The target is small nuclear ribonucleoprotein E from Agaricomycotina.

Target sequence: MSGRKVMVQPINIIFSHLQKHNRVAIWLYDNNDFRIEAYIIGFDEFMNVVLDDAEEVYDCGAKPGKEVPPRRELGRILLKGDNITLIQPVTA

Starting antibody Fv: VH: QVQLQESGPELVKPGASVKISCKASGYTLSDLILSWVKQSNGKSLEWIGIIFELLSFINYNQKFKGKATLTVDQASSTAYMQLNSLTSEDSAVYYCVRTQLVHFHMDYWGQGTTLTVSS VL: DIVLTQSPSSIYASLGERVTLTCKASQDIENFLNWFQQKPGKSPKTLIYRASKLADGVPSRFSGGGSGQDYSLTISSLEFEDIGIYYCLQYLKLPLTFGGGTRLEIK

The two are predicted to dock like this:
């Protein structure tokens, strides 16, 4: 690796979110416009995940004077692990 | 009520392969999360892997990669475990175990399939 | 891998006696622990999940406790049907791992 700090989530962190039924925020590679919020209901060793009650959330790019688009409901989706930068819990 | 019915006992020769079945009833396969467990000498328990049927995704214990292959047949509501290149160390009782999705835990065990590998 | 150490390896106890089994994890498993009972000649049966929650159909004489790395299973009053081997399982982290078992016999 070119000395870049690795932001890879260990598979057991994904497993923990599934077991605890945490709602998570998922940040995508090369995407500053939105994040996905969902429950993880399946995964594999390559960090491909199946998400339930998934939403696209646009408030991460909010700017003064700009209207934030409403959340877009996605339902159940598959997200390829190579597109994921970061997974973190949504604070209650 | 969920029930797991495994295939009957198997007697096989070294080097062969075997396919153990686990038929689920009481729900659809789309809701099935299934673990496979090996019990050696009536005592040692080892987790082989887990299949998330909804996704056709599988996570293996590293010890069993290459030895075990987990699959499902949605049409028959049946999960399978194939064991390859059998040796006497593979002689054991094999269980399929239902796993709850929310609050993950193993809650129903199949009756077990006895595998005997002998020359 | 998380190692589970069960002690004692065997217990010989009298009917009606209070019996406690222990399971020690090599790291904090956050109460993600199952207890199973395997009666002679039978498949394992789930007794406890989440360290302390009783599975459906399990007699109330069984209880689970502990936290962090140290867990216990208690049988408040031993019965003949409780003969068998008791296993703990951690399910916080993959690979899932079992303890070596505690054999329970009646005097």
């Amino acid at each position: 690796m070119s000395g870049r700090k690795v932001m890879v989530q260990p598979i057991n962190i994904i497993f923990s979110h599934l077991q605890k039924h945490n709602r998570v925020a998922i940040w995508l590679y090369d995407n500053n416009d939105f994040r996905i919020e969902a429950y993880i209901i399946g995964f594999d060793e390559f960090m491909n995940v199946v998400l339930d009650d998934a939403e696209e959330v646009y408030d991460c790019g909010a700017k003064p004077g700009k209207e934030v688009p409403p959340r877009r409901e996605l339902g159940r989706i598959l997200l390829k692990g190579d597109n994921i930068t970061l997974i973190q819990p949504v604070t209650a | 009520q969920v029930q797991l019915q495994e295939s009957g006992p198997e007697l096989v020769k070294p080097g062969a392969s075997v396919k153990i079945s686990c038929k689920a009833s009481g729900y659809t396969l789309s809701d099935l999360i299934l673990s496979w467990v090996k019990q050696s000498n009536g005592k040692s328990l080892e987790w082989i892997g887990i299949i998330f049927e909804l996704l056709s995704f599988i996570n293996y214990n590293q010890k069993f990669k290459g030895k075990a292959t987990l699959t499902v047949d949605q049409a028959s509501s049946t999960a399978y475990m194939q064991l390859n290149s059998l040796t006497s160390e593979d002689s054991a009782v094999y269980y399929c175990v239902r796993t709850q999705l929310v609050h993950f835990h193993m809650d129903y065990w199949g009756q077990g399939t006895t595998l005997t590998v002998s020359s | 891998d998380i190692v589970l150490t069960q002690s004692p390896s065997s217990i010989y106890a009298s009917l009606g006696e209070r019996v406690t089994l222990t399971c020690k994890a090599s790291q904090d498993i956050e109460n993600f622990l199952n207890w199973f009972q395997q009666k002679p000649g039978k498949s394992p049966k789930t007794l406890i999940y989440r360290a302390s929650k009783l599975a459906d159909g399990v007699p109330s004489r069984f209880s689970g406790g502990g936290s962090g790395q140290d867990y216990s299973l208690t049988i408040s009053s031993l019965e003949f049907e409780d003969i068998g081997i008791y296993y703990c399982l951690q399910y916080l982290k993959l690979p899932l791992t079992f303890g070596g078992g505690t054999r329970l016999e009646i005097k």

Every structure and every effect on binding described here is a computational prediction, not a measurement.

The first design is VH Phe52Leu, in CDR-H2 (numbering is sequential along each chain). Predicted binding after this mutation is about the same. The phenylalanine rests against the target's Phe43, while the smaller leucine finds no lasting partner, so that contact seems dispensable at this stage. The starting antibody remains the parent, the best design so far and the one we build on.

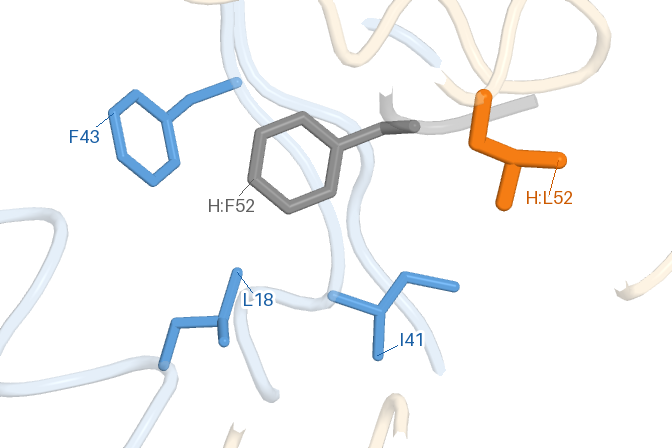
VH Phe52Leu near target Leu18, Ile41 and Phe43, with the old side chain in gray, the new one in orange and target residues in blue. Dashes in these pictures mark polar contacts in a single prediction; only those that persist from model to model count as bonds in the text.

The next design combines VH Phe57Glu and Leu101Ile with VL Leu92Phe and Leu94Val. Its predicted affinity trails that of the parent. In the parent, VH Phe57 lies across target Phe43, Asp44, Asn48 and Leu78, and VL Leu94 meets target Phe15 and Phe43. The other two positions only graze the surface. The mutant cannot be placed reliably on the target. A glutamate beside hydrophobic residues and an aspartate is a plausible culprit, but the mutations cannot be judged separately, and none is kept.

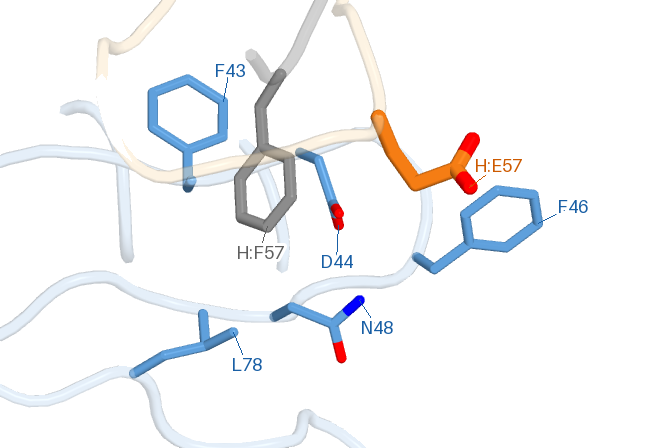
VH Phe57Glu with target Phe43, Asp44, Phe46, Asn48 and Leu78.

Consider VH Asn59Asp, in CDR-H2. Relative to the parent, modelled affinity is sharply lowered. The asparagine hydrogen-bonds to the backbone of target Phe43 and sits against both that residue and Asp44. With aspartate, no dependable binding arrangement emerges. The two side chains are nearly the same shape, but aspartate lacks the amide's hydrogen-bond donor and brings a negative charge close to target Asp44 and Glu45. Either could explain the loss, and the asparagine stays.

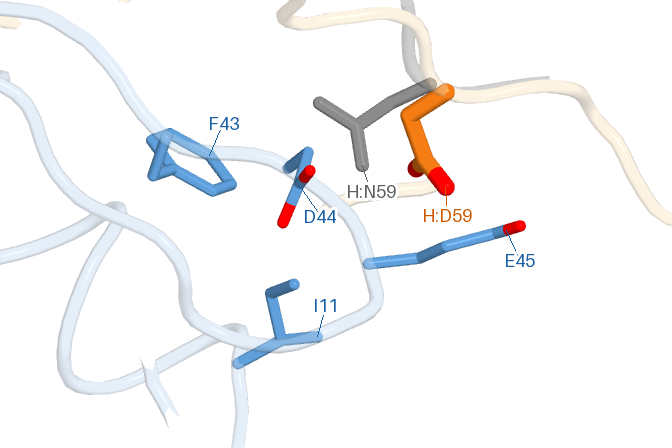
VH Asn59Asp laid onto the parent's pose, beside target Ile11, Phe43, Asp44 and Glu45.

In silico, VL Leu94Ile should leave affinity essentially unaltered. Both versions of this CDR-L3 residue make a backbone hydrogen bond to target Asn12 and nestle against target Phe15 and Phe43. The aromatic pair apparently accepts a differently branched hydrophobic side chain of the same size. With nothing gained, the parent keeps leucine.

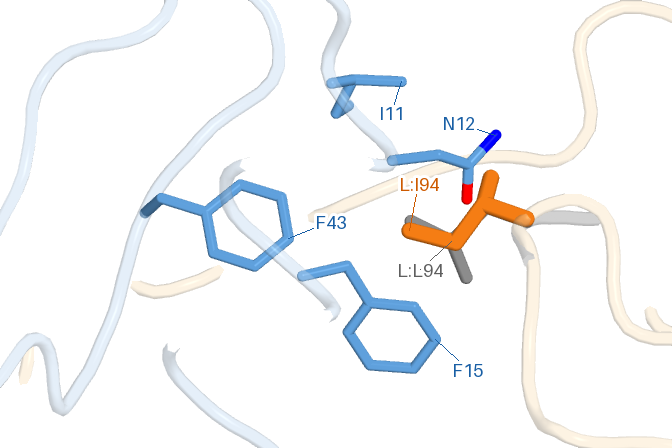
VL Leu94Ile with target Ile11, Asn12, Phe15 and Phe43.

Computed binding after VL Leu96Met, further along CDR-L3, is about the same. Leucine leans on Phe15 in the target's helix, and methionine does too. A flexible nonpolar chain seems to cover the ring equally well, and the parent is unchanged.

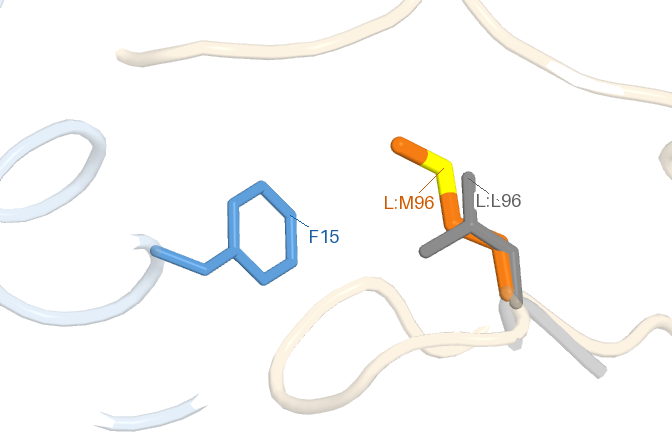
VL Leu96Met beside target Phe15.

The predicted affinity conferred by VH Leu54Phe and Leu101Val together with VL Tyr91Met and Leu94Ala falls far below the parent's. Before mutation, VH Leu54 just brushes target Arg76, VH Leu101 skims target Leu18 and Ile41, and the backbone of VL Tyr91 hydrogen-bonds to target Gln19. The new complex is too uncertain to read contacts from. Alanine at VL 94 probably cannot cover target Phe15 and Phe43 as leucine does, although the other mutations may share the blame. The set is dropped.

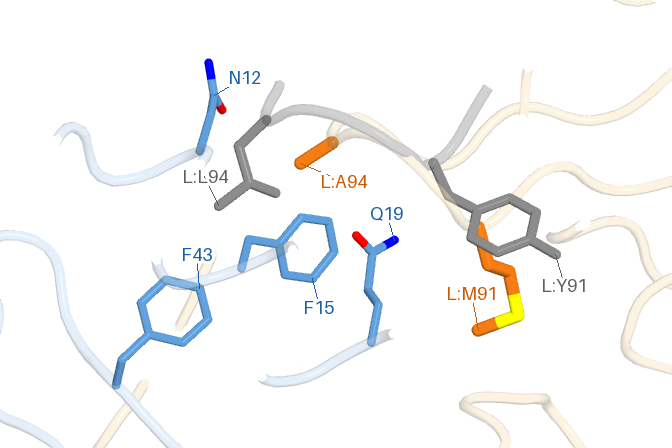
VL Leu94Ala and Tyr91Met with target Asn12, Phe15, Gln19 and Phe43.

Now take VL Leu94Asp. Expected affinity is greatly lowered relative to the parent, and the antibody no longer settles into a trustworthy pose. Leucine's hydrogen bond to target Asn12 uses backbone atoms that aspartate also has, so the side chain is the likelier problem. Pressing a short, charged group against target Phe15 and Phe43 would strip away its water with little in return. Leucine stays.

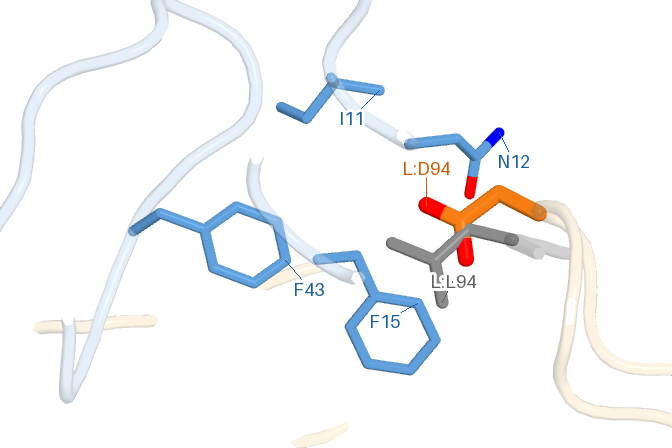
VL Leu94Asp laid onto the parent's pose, near target Ile11, Asn12, Phe15 and Phe43.

In silico, VH Leu55Phe should raise affinity for the target. Leucine at this CDR-H2 position touches target Val50, and phenylalanine keeps that contact while also reaching target Leu78. The larger ring appears to cover more of the hydrophobic patch on these strands. Elsewhere, VH Leu101 closes in on target Leu18. This design becomes the parent.

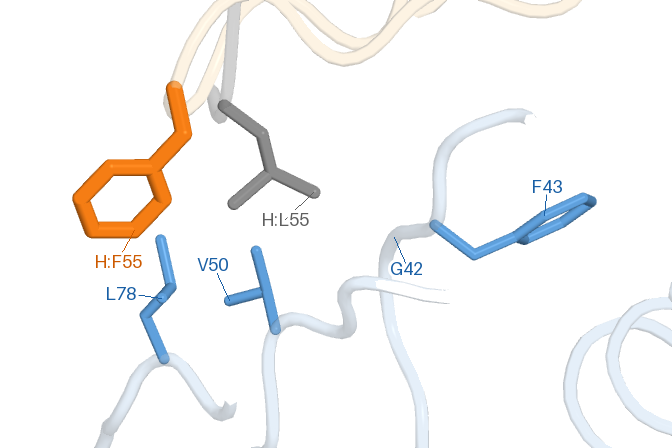
VH Leu55Phe with target Gly42, Phe43, Val50 and Leu78.

Predicted binding after VH Phe57Leu is stronger. In the current parent, the phenylalanine contacts target Phe43, Asp44, Asn48, Val49, Val50 and Leu78. Leucine touches the same residues, so the contacts alone do not explain the gain. Perhaps a smaller hydrophobic side chain fits more comfortably beside the new VH Phe55, which shares target Val50 and Leu78 with it. The mutation is carried forward.

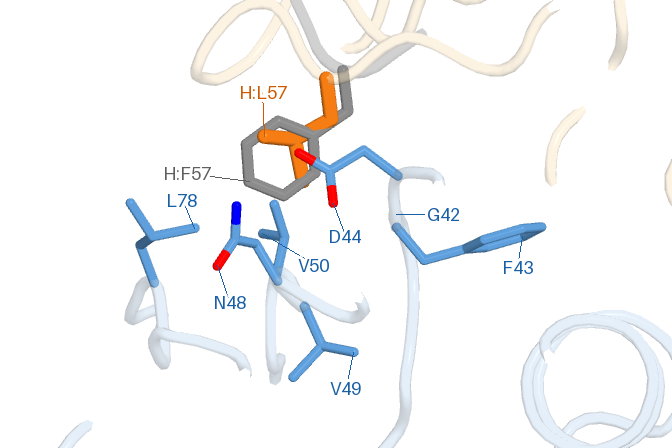
VH Phe57Leu among target residues including Phe43, Asp44, Asn48, Val49, Val50 and Leu78.

The modelled affinity conferred by VH Phe52Glu trails that of the parent. By now the phenylalanine lies against target Leu18, Ile41, Gly42 and Phe43, whereas glutamate meets only Gly42 and Val50. VH Asn59 also loses a hydrogen bond to the backbone of target Glu45, though the backbone of VL Leu92 gains one to target Gln19. Since leucine was tolerated at VH 52 in an earlier parent, charge in a nonpolar setting may matter more than the missing ring. Phenylalanine is retained.

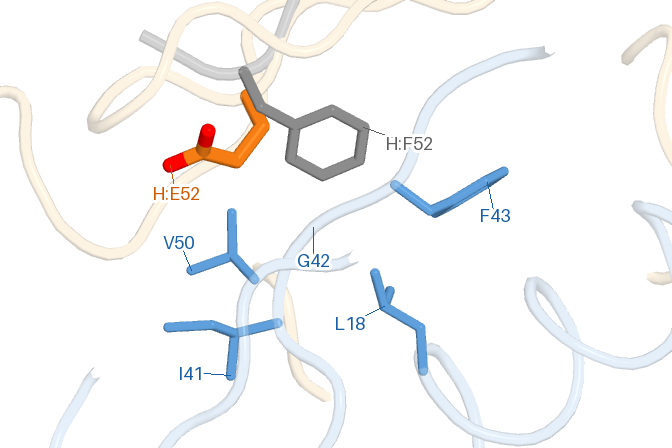
VH Phe52Glu with target Leu18, Ile41, Gly42, Phe43 and Val50.

Consider VL Leu94Val on its own. Relative to the parent, predicted affinity is much lower. Valine preserves the backbone hydrogen bond to target Asn12 and the contact with Phe15, but no longer reaches target Phe43. VH Leu101 also slips away from target Leu18. Isoleucine, just one carbon larger, touched both rings and was tolerated, which suggests that this position needs enough hydrophobic bulk to bridge them. The parent stands.

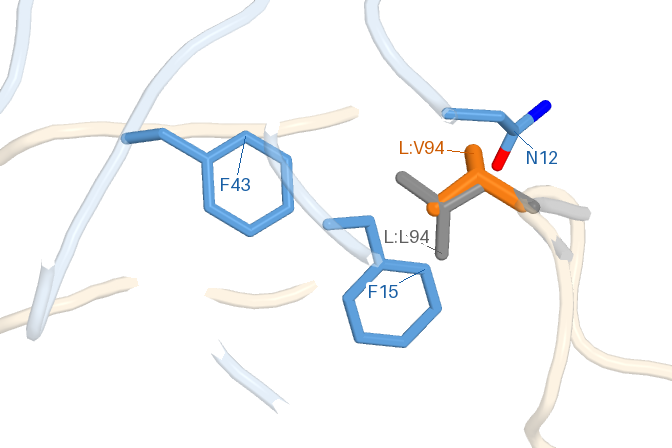
VL Leu94Val with target Asn12, Phe15 and Phe43.

In silico, VH Ser30Thr should make no real difference to affinity. This CDR-H1 serine has only a glancing contact with target Arg76, and threonine has no consistent contact at all. The position seems too peripheral for an extra methyl group to matter, and the mutation is not kept.

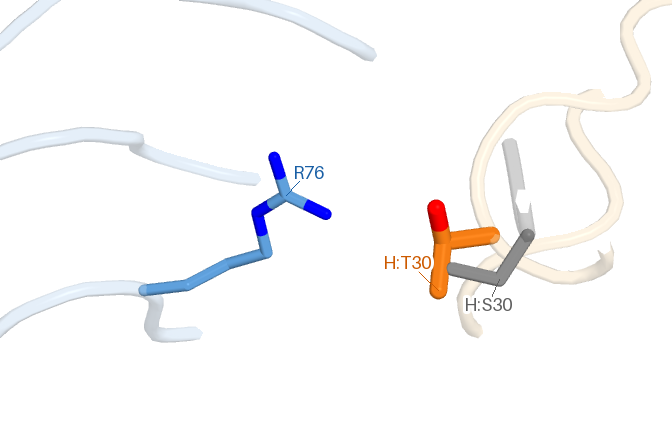
VH Ser30Thr near target Arg76.

Computed binding after VH Phe52Asn, Asn59Leu and Leu101Glu plus VL Leu92Pro is far weaker. No reliable complex emerges, so we can only reason from the parent. There, VH Phe52 and Leu101 both cover target Leu18 and Ile41, a surface that probably suits polar replacements poorly. A leucine side chain cannot reproduce the hydrogen bonds from VH Asn59 to the backbone of target Phe43 and Glu45. VL Leu92 makes only faint contact, but proline could reshape its loop. Any of these might contribute, and all are discarded.

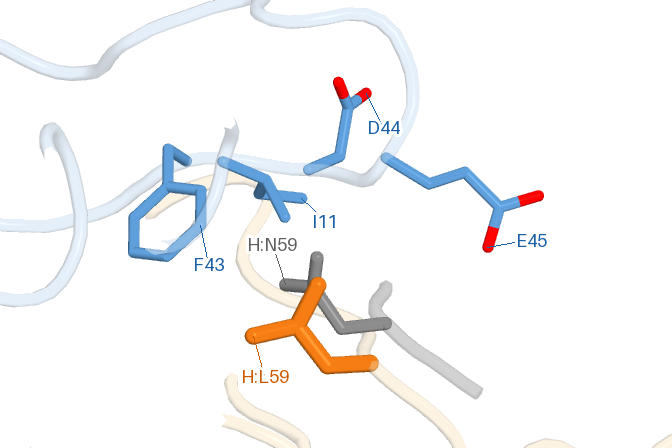
VH Asn59Leu with target Ile11, Phe43, Asp44 and Glu45.

The expected affinity conferred by VL Tyr91Asp roughly equals that of the parent. This CDR-L3 residue hydrogen-bonds to target Gln19 through its backbone both before and after, which may be why such a drastic side-chain change is tolerated. VL Arg50 gains a hydrogen bond to the backbone of the same glutamine, with no clear benefit. The parent keeps its tyrosine.

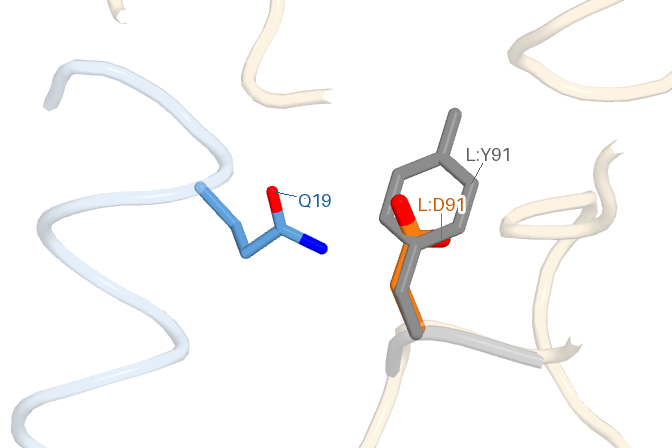
VL Tyr91Asp beside target Gln19.

Consider VH Val102Pro combined with VL Phe32Leu, Tyr91Asp and Leu92Asp. Relative to the parent, predicted affinity is raised. In CDR-H3, proline rests against target His21, where valine had no stable partner. In CDR-L1, the leucine at VL 32 keeps phenylalanine's contact with target Gln19 but gives up Lys20. VL Asp91 retains the backbone hydrogen bond to target Gln19, and VL 92, which brushed target Asn12, Phe15 and Gln19, now skims only Phe15.

Meanwhile, VL Arg50 forms hydrogen bonds to both the backbone and the side chain of target Gln19. These bonds and the proline contact are plausible sources of the gain. VL Tyr91Asp alone was neutral, and the other mutations were not tried separately, so the credit goes to the group, which is kept whole.

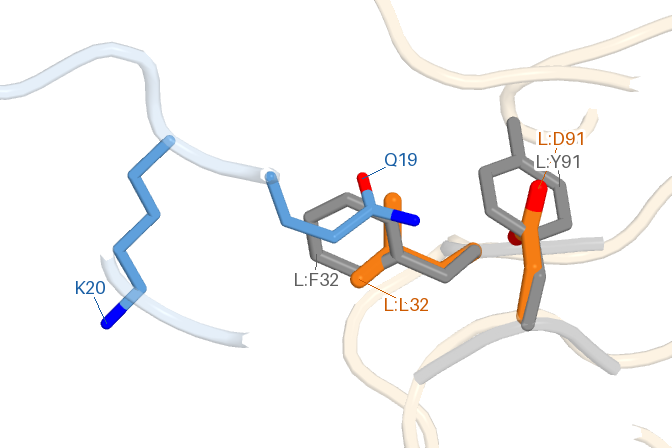
VL Phe32Leu and Tyr91Asp with target Gln19 and Lys20.

That design is the best overall. It carries VH Leu55Phe, Phe57Leu and Val102Pro with VL Phe32Leu, Tyr91Asp and Leu92Asp. Its interface is modelled with confidence, and it is predicted to bind far better than the starting antibody.

Final sequence: VH: QVQLQESGPELVKPGASVKISCKASGYTLSDLILSWVKQSNGKSLEWIGIIFELFSLINYNQKFKGKATLTVDQASSTAYMQLNSLTSEDSAVYYCVRTQLPHFHMDYWGQGTTLTVSS VL: DIVLTQSPSSIYASLGERVTLTCKASQDIENLLNWFQQKPGKSPKTLIYRASKLADGVPSRFSGGGSGQDYSLTISSLEFEDIGIYYCLQDDKLPLTFGGGTRLEIK

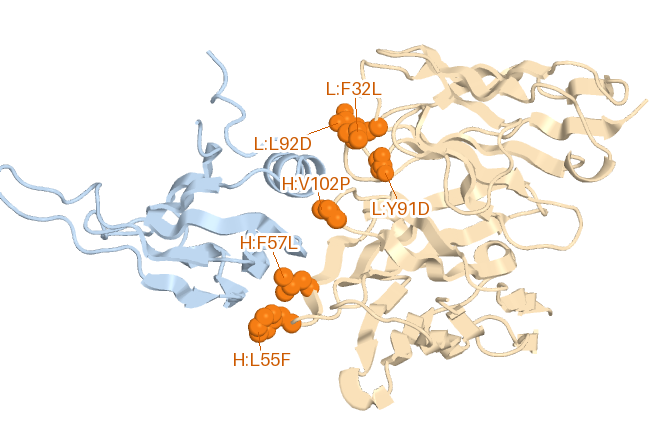
The whole final complex, with the target in pale blue, the antibody in pale orange and side chains that differ from the start as orange spheres.

So what does this target want? The predictions favor well-fitted hydrophobic side chains over its strands, around Phe43, Val50 and Leu78: phenylalanine at VH 55, paired with leucine at VH 57. They also favor keeping nonpolar residues at VH 52 and 101, over target Leu18 and Ile41. VL 94 does best with leucine or isoleucine bridging target Phe15 and Phe43, while VH Phe104 and a leucine or methionine at VL 96 add cover for Phe15.

Among polar contacts, the predictions favor asparagine at VH 59, bonded to the target's backbone. The best model also holds target Gln19 with VL Arg50 and the backbone of VL 91, sets VH Pro102 against target His21, and has salt bridges from VH Asp31 to target Arg76 and from VH Lys65 to target Glu45, though their individual value is untested. The changes to avoid are shrinking VL 94 and putting an acidic side chain at VL 94, VH 52, VH 59 or, less certainly, VH 57. Aspartate appears acceptable at VL 91 and 92, where the side chains have little direct contact with the target.